Mutations in a minibinder against a DUF4402 domain-containing protein

The target is a DUF4402 domain-containing protein from Thiothrix lacustris.

Target sequence: MRQPHLMLGLLTTIASAPLLADHTQAVKITIPKVAIVDIQPKTSLTFAEGGNGTVSGSHLVSITSNDPQTKLQITPTGISLTVTSSSLDCPHDSSTSTITCTVGVNITKDSTLAFNATRTTDAPPNIAYTLTQ

Starting binder: GETYDFYIPLDDEDDEFENEEFDKLLKKIAENKIEVEYIYIEVEKGKNAKKVAKKAAKIVKKKLKKVGLKGVKLRVQIQ

Predicted structure:
Amino acid sequence: MRQPHLMLGLLTTIASAPLLADHTQAVKITIPKVAIVDIQPKTSLTFAEGGNGTVSGSHLVSITSNDPQTKLQITPTGISLTVTSSSLDCPHDSSTSTITCTVGVNITKDSTLAFNATRTTDAPPNIAYTLTQ
Amino acid sequence: GETYDFYIPLDDEDDEFENEEFDKLLKKIAENKIEVEYIYIEVEKGKNAKKVAKKAAKIVKKKLKKVGLKGVKLRVQIQ
Repeated sequence: MRQPHLMLGLLTTIASAPLLADHTQAVKITIPKVAIVDIQPKTSLTFAEGGNGTVSGSHLVSITSNDPQTKLQITPTGISLTVTSSSLDCPHDSSTSTITCTVGVNITKDSTLAFNATRTTDAPPNIAYTLTQ
Repeated sequence: GETYDFYIPLDDEDDEFENEEFDKLLKKIAENKIEVEYIYIEVEKGKNAKKVAKKAAKIVKKKLKKVGLKGVKLRVQIQ
């Protein structure tokens, strides 16, 4: 009446065949953290004569990173900055403080970062780019 | 700080890794004069572990020389 639940011992020993071949070996090679950013062009922001108008522009941002936590920080000085377009994951709200974009691991990535800038003070206008990890 | 891992298959019939992203990273490090003291090489325990580790170190040294990186020490671990 009681059938022993004897599962036929399917001991499927799936030997990993790739590990038995002399032609393929797995090697883990670790390089310490690297973060490199290059920005072009390096020209200064110019505002309309006699006014506090908005300037539109773009930078070519070239990023090399081997860290998944790498972020691009964009720090405006003397301006309110809005990132209007980028292939990076950036917030698009206007800001007078640091804007943080997600980068992650990118061995070489060129991204055009388009922006609007509006002068907020008499301080010389600037945009600084920094990678953090 | 965090360290990033690359998996580079090694074939005994081939004396070079073919990993475009690894080679691009080394080239970028060299072009930007970034100082790298150590590169870590980890090989799983096994019959051929020492042979594989020596081949991997040789290949990495060749790639470092090709891009002009000097002073890099290789840390080899068999686990």

All structures and outcomes described here are computed predictions, and none has been checked by experiment.

1. Per the model, Y4K+L10N+E21Y+E42M probably lowers affinity for the target, so the starting design remains the reference, the best design so far. In it, binder Tyr4 (loop) and Leu10 (first strand) only graze the target, Glu21 (first helix) rests on target Ile107, and Glu42 (second strand) pairs its backbone with target Lys28. The variant cannot be placed reliably, and no single mutation can be blamed.

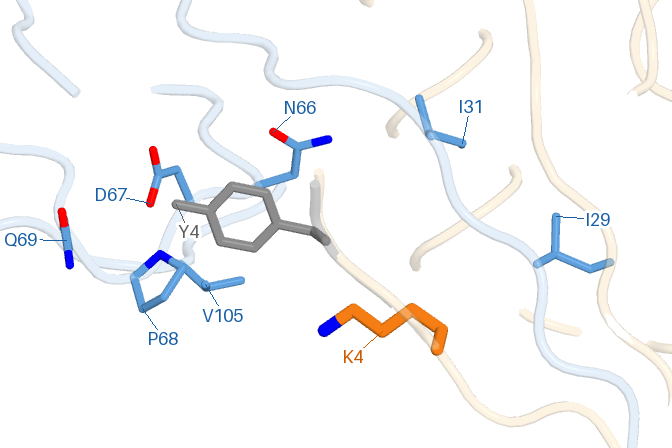
Y4K overlaid on the reference near target Ile29, Ile31 and Asn66, with the old side chain gray, the new one orange and target residues blue. In every panel, a dashed line is a polar contact in that particular model; the description keeps to bonds found in a majority of the models.

2. When V52K is applied, contact with the target is expected to weaken. Binder Val52, in the second helix, lies against target Gln25, whereas the lysine variant has no dependable binding position. A long, charged side chain may fit poorly where a compact nonpolar one sits. Valine stays.

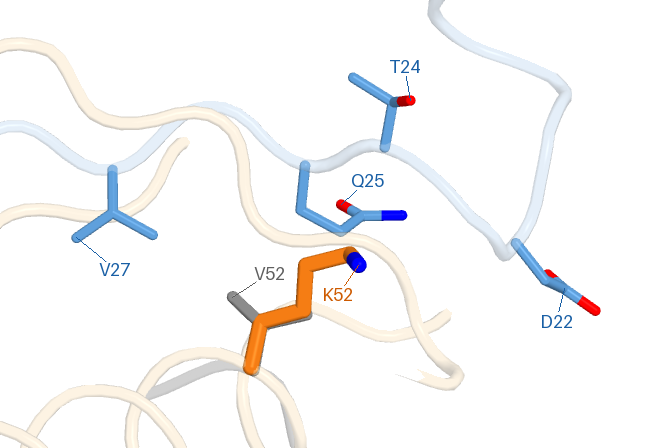
V52K overlaid on the reference, with target Thr24, Gln25 and Val27.

3. The predicted outcome of T3V is a loss of binding, and the mutation is set aside. Binder Thr3, in the N-terminal loop, only brushes target Thr30. Valine keeps the branched shape but trades a hydroxyl for a methyl group. The variant's placement is uncertain, and so faint an original contact does not explain the loss.

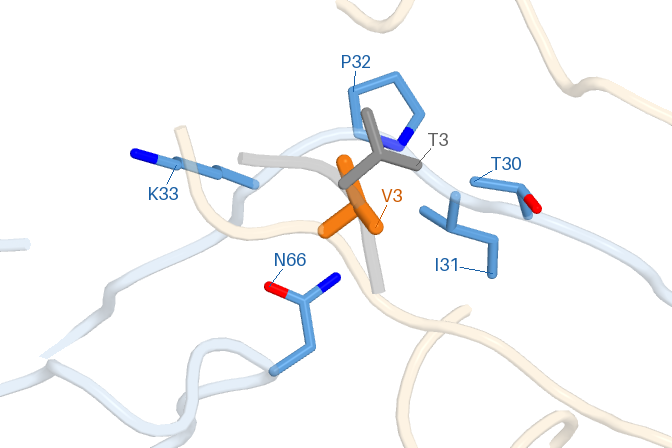
T3V overlaid on the reference, beside target Thr30 to Lys33 and Asn66.

4. N32M+Y40L+E42Q is predicted to render the binder less potent, and is not kept. Binder Asn32, in the first helix, touches target Ile36, while Tyr40 and Glu42 in the second strand form backbone hydrogen bonds with target Thr30 and Lys28. The new residues could in principle make the same bonds, yet no reliable complex emerges, which suggests that side chains matter somewhere in this set.

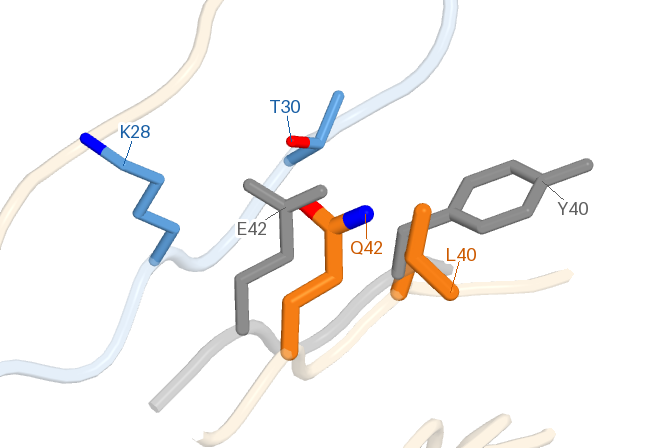
Y40L+E42Q with target Lys28 and Thr30.

5. The computed binding call for F6I+Y7F+I39V is a loss, leaving the reference unchanged. In the binder's first strand, Phe6 skims target Val27 and Ile29 and Tyr7 has no steady partner; in the second, Ile39 meets target Ile31. Smaller side chains at 6 and 39 might leave this nonpolar surface less well covered, though there is no trustworthy complex to confirm it.

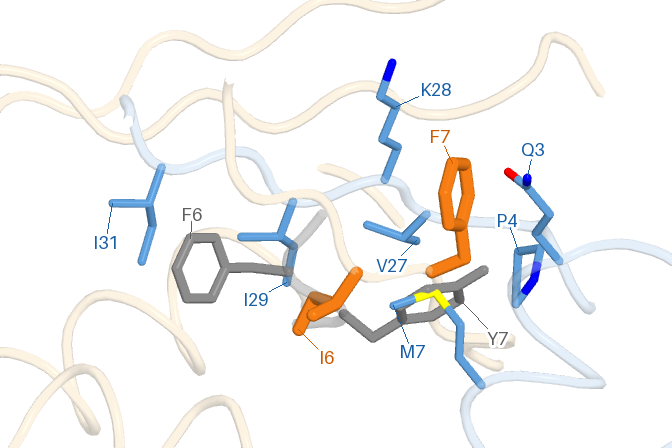
F6I+Y7F with target Val27, Lys28, Ile29 and Ile31.

6. Per the model, D5G+F22W+L25I+I39R probably lowers affinity, and the set is dropped. Glycine removes the carboxylate with which binder loop residue Asp5 forms a salt bridge to target Lys28. Binder Phe22 and Leu25, in the first helix, converge with Ile39 on target Ile31. Reshaping that cluster and adding a charge to it could both be costly, but the variant's contacts are unresolved.

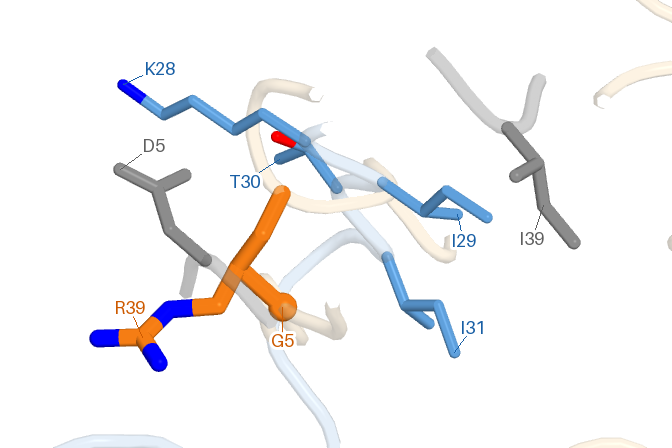
D5G+I39R overlaid on the reference, along target Lys28 to Ile31.

7. When T3L+N32E+I39Y+V52Y is applied, modelled binding weakens, and the reference stands. The original binder residues lie by target Thr30, Ile36, Ile31 and Gln25, respectively, the first only marginally. Tyrosines may be too bulky for the places held by binder Ile39 and Val52, although scattered changes and an uncertain complex leave the cause open.

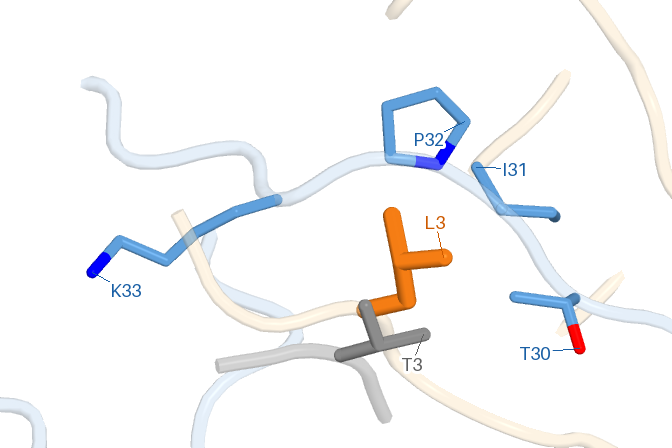
T3L with target Thr30, Ile31, Pro32 and Lys33.

8. The expected outcome of L25F is a loss of binding. Binder Leu25 reaches from the first helix into a patch formed by target Ile31, Val34, Asn66 and Ile107. Phenylalanine is also hydrophobic, but gives no convincing bound arrangement. Since this mutation comes alone, it suggests that the patch selects for size and shape as well as nonpolar character. Leucine is retained.

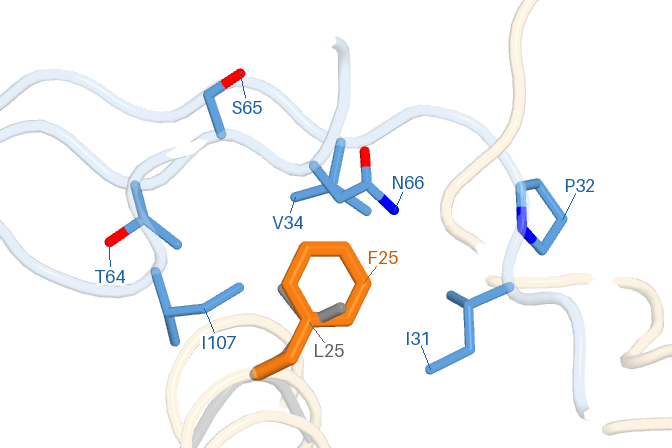
L25F overlaid on the reference, among target Ile31, Val34, Asn66 and Ile107.

9. D5A+D11S+E13N+E44K is predicted to render the binder more potent, and the variant becomes the reference. Binder Ala5 lies against target Lys28 in place of the salt bridge. Binder Ser11 (first strand) now grazes target His23 and Thr24, and Lys44 (loop) grazes target Gln25, where their predecessors had no steady contact. Binder loop position 13 remains uninvolved, and binder Lys28 loses touch with target Thr108. Every mutation removes a negative charge, which may help the strands settle against the target, but their shares cannot be separated.

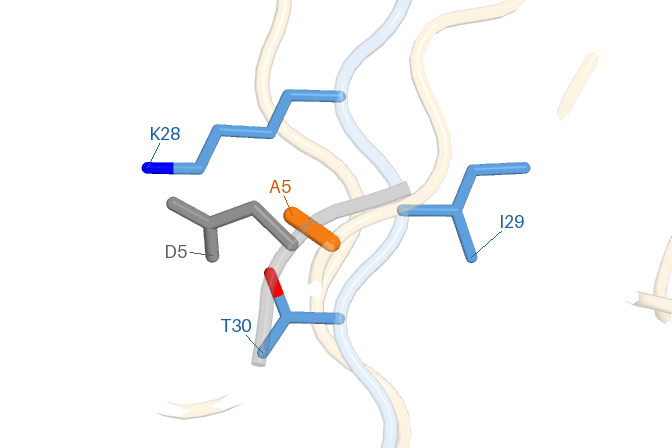
D5A with target Lys28, Ile29 and Thr30.

10. The computed binding call for K45A is no real change, so the reference keeps its lysine. Binder Lys45, in a loop, has only a glancing contact with target Gln25, and alanine has no steady one. Elsewhere, binder Lys28 regains target Thr108 while binder Leu25 loses target Asn66. The side chain at 45 appears to contribute little.

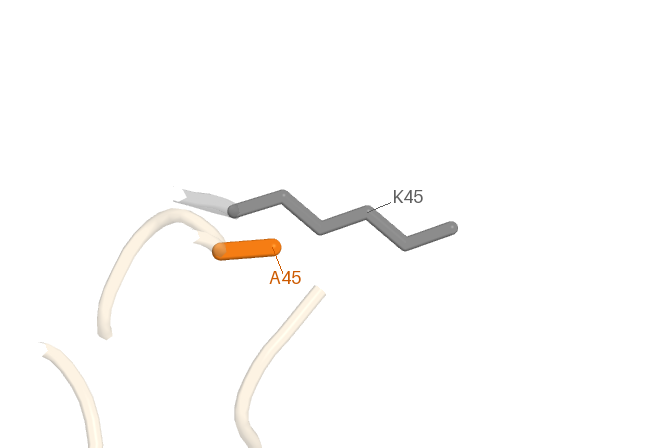
K45A, with no target residue near enough to be drawn.

11. Per the model, F6V+I8R+K28L probably lowers affinity sharply, and is discarded. In the current reference, binder Phe6 and Ile8 pair their backbones with target Ile29 and Val27, and binder Lys28, in the first helix, leans on target Thr64. The variant finds no secure placement. Losing a ring and introducing a charge may unsettle the first strand, though the helix mutation could also contribute.

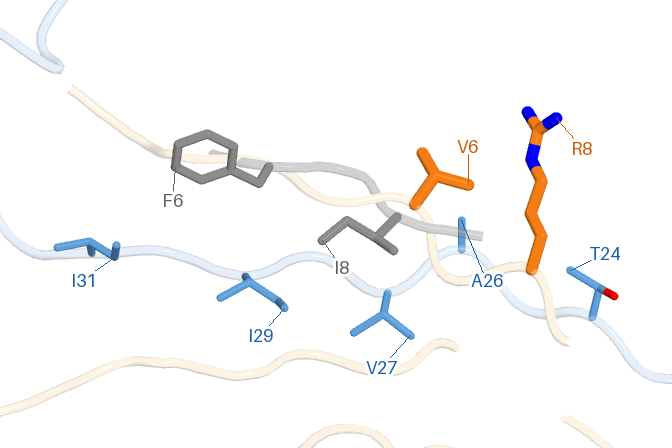
F6V+I8R overlaid on the reference, with target Ala26, Val27, Ile29 and Ile31.

12. When I8K+K28L+E42A is applied, contact with the target is expected to weaken, and the reference holds. Binder Ile8, paired with target Val27, again becomes cationic, and alanine shortens binder Glu42, which both pairs with and lies against target Lys28. The new contacts cannot be assigned. Charge at 8 may be unwelcome, but both rounds testing it also replace binder Lys28, the partner of target Thr64.

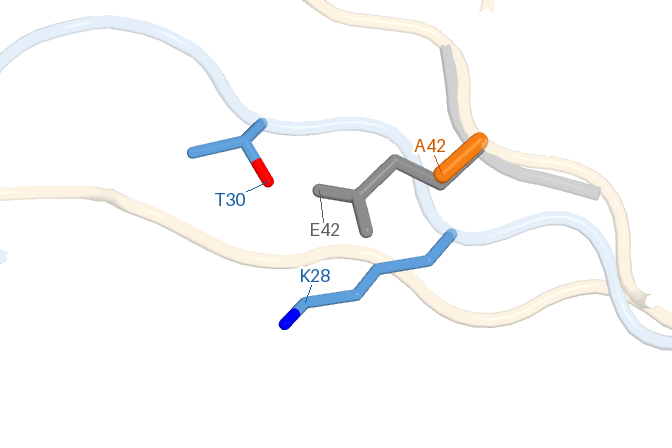
E42A overlaid on the reference, with target Lys28 and Thr30.

13. The predicted outcome of F6Y is a loss of binding, so phenylalanine stays. Binder Tyr6 preserves the backbone hydrogen bond with target Ile29, but binder Glu21 no longer rests on target Ile107. The added hydroxyl may sit poorly in nonpolar surroundings and shift the first helix. Keeping this backbone bond is evidently not enough to keep the predicted affinity.

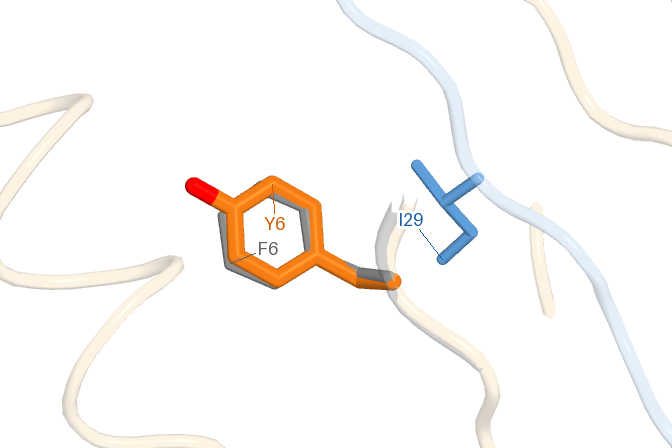
F6Y beside target Ile29, with the old binder overlaid on the new complex.

14. A5D+S11D+E31K is predicted to render the binder less potent, and is not adopted. It restores aspartates where binder Ala5 meets target Lys28 and binder Ser11 brushes target His23 and Thr24. It also reverses the charge of binder Glu31, a first-helix residue without a steady target partner. No dependable complex results. This fits a preference for neutral residues at 5 or 11, though E31K clouds the comparison.

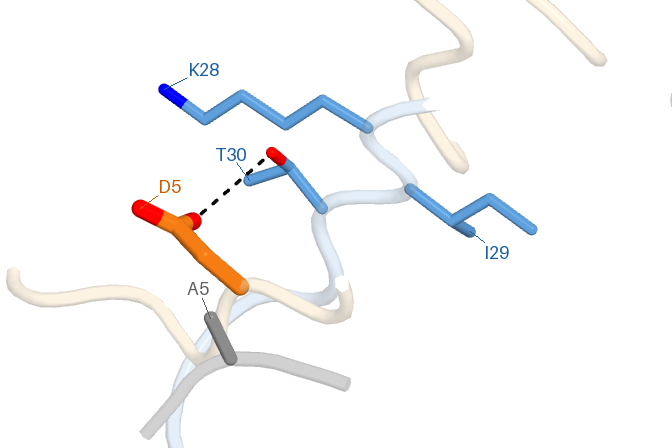
A5D with target Lys28, Ile29 and Thr30.

15. The computed binding call for F6N+L25D+Y38W is a large loss, and the reference is unchanged. Binder Phe6 pairs with target Ile29, and Tyr38, in the binder's second strand, just reaches target Pro32. Aspartate at 25 would put a carboxylate where leucine meets target Ile31, Val34 and Ile107. Burying that charge is a plausible penalty, but it is not tested alone and the bound geometry is uncertain.

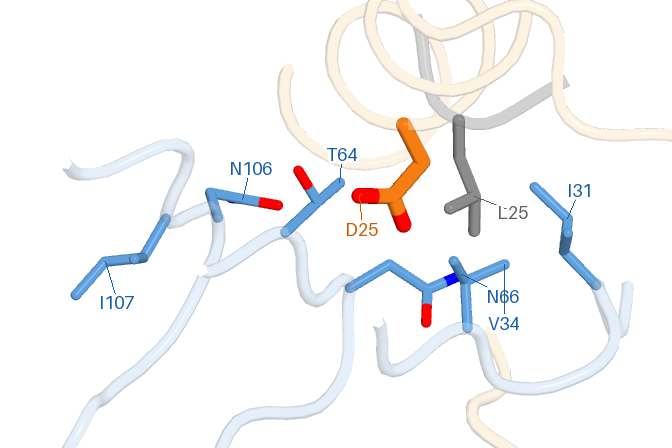
L25D among target Ile31, Val34, Asn66 and Ile107.

16. Per the model, E21N probably boosts affinity, and it is carried into the reference. Binder position 21, in the first helix, lies against target Ile107 both before and after, so the contacts do not explain the gain. A shorter, neutral amide may be easier than a carboxylate to accommodate beside that nonpolar side chain.

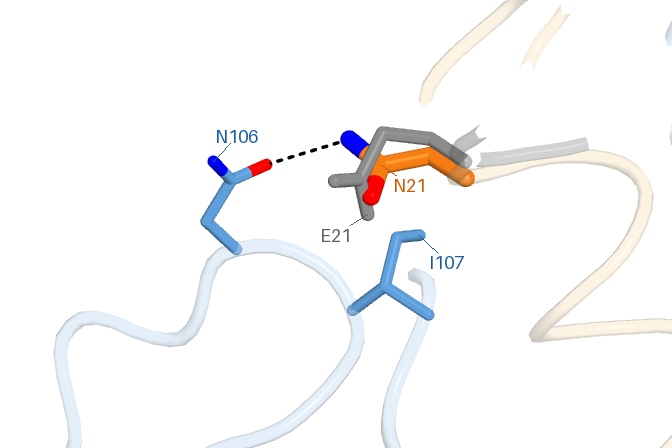
E21N with target Asn106 and Ile107.

17. When T3V+I34V+Y40D is applied, modelled binding strengthens, and the variant becomes the reference. Binder Val3 gives up threonine's hydrogen bond to the backbone of target Ile31 and its contact with target Pro32, but stays against target Lys33 and Asn66. Binder Tyr38 now settles on that proline. Binder Val34, in a loop, still meets target Ile36, and binder Asp40 keeps the backbone bond to target Thr30. T3V alone is unfavorable in round 3, so either its effect depends on context or its companions outweigh it.

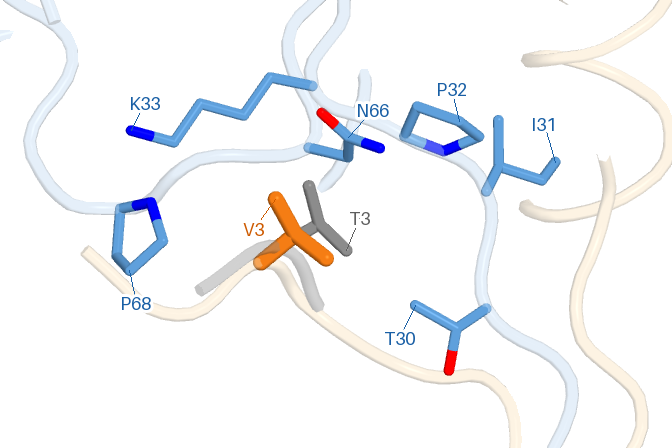
T3V with target Ile31, Pro32, Lys33 and Asn66.

18. The expected outcome of L25Y+I39A+K47Y is a large loss of binding, and the set is rejected. Binder Leu25 and Ile39 both bear on target Ile31, while binder loop residue Lys47 has no lasting target contact. The variant cannot be positioned with confidence. Crowding at 25, as suggested by L25F, and a cavity at 39 are plausible causes.

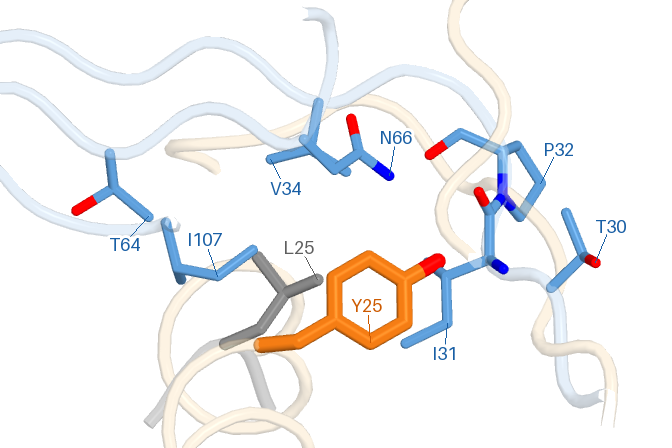
L25Y overlaid on the reference, among target Ile31, Val34, Asn66 and Ile107.

The best design overall is the reference from round 17, which carries T3V+D5A+D11S+E13N+E21N+I34V+Y40D+E44K. It is predicted to bind far better than the start, and its interface is modelled with confidence.

Final binder: GEVYAFYIPLSDNDDEFENENFDKLLKKIAENKVEVEYIDIEVKKGKNAKKVAKKAAKIVKKKLKKVGLKGVKLRVQIQ

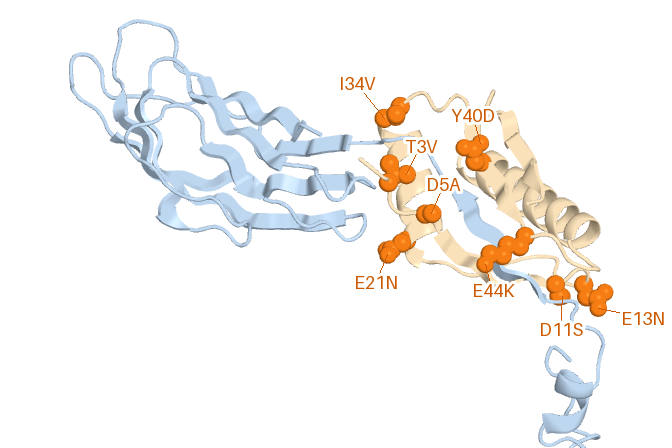
The whole final complex, with the target pale blue, the binder pale orange and side chains that differ from the start as orange spheres.

The predictions favor a binder that pairs its strands with the target's extended segment from Gln25 to Thr30. Binder Phe6, Ile8 and Leu10 make backbone hydrogen bonds to target Ile29, Val27 and Gln25, while binder Asp40 and Glu42 bond to target Thr30 and Lys28. Binder Tyr4 adds a backbone bond with target Asn66, a hydrogen bond to the backbone of target Val105 and contact with target Pro68.

Around this pairing, they favor closely fitted nonpolar side chains. Binder Leu10, Val43 and Ala56 cover target Val27; binder Phe17 and Phe22 cover target Ile29; and binder Phe22, Leu25 and Ile39 surround target Ile31. Farther along, binder Ile29 meets target Val34, and binder Val34 meets target Ile36. Single mutations support leucine over phenylalanine at binder position 25, phenylalanine over tyrosine at 6, and valine over lysine at 52. They also support asparagine over glutamate at 21, where the final model shows a hydrogen bond to target Asn106. Small neutral residues at binder positions 5 and 11 are favored only as part of a group, and the salt bridge to target Lys28 appears dispensable.

The predictions argue most clearly against an aromatic ring at binder position 25 and against replacing binder Phe6. Charge at 8 or 25 and replacement of binder Ile39 also look best avoided, although that evidence comes entirely from combined mutations.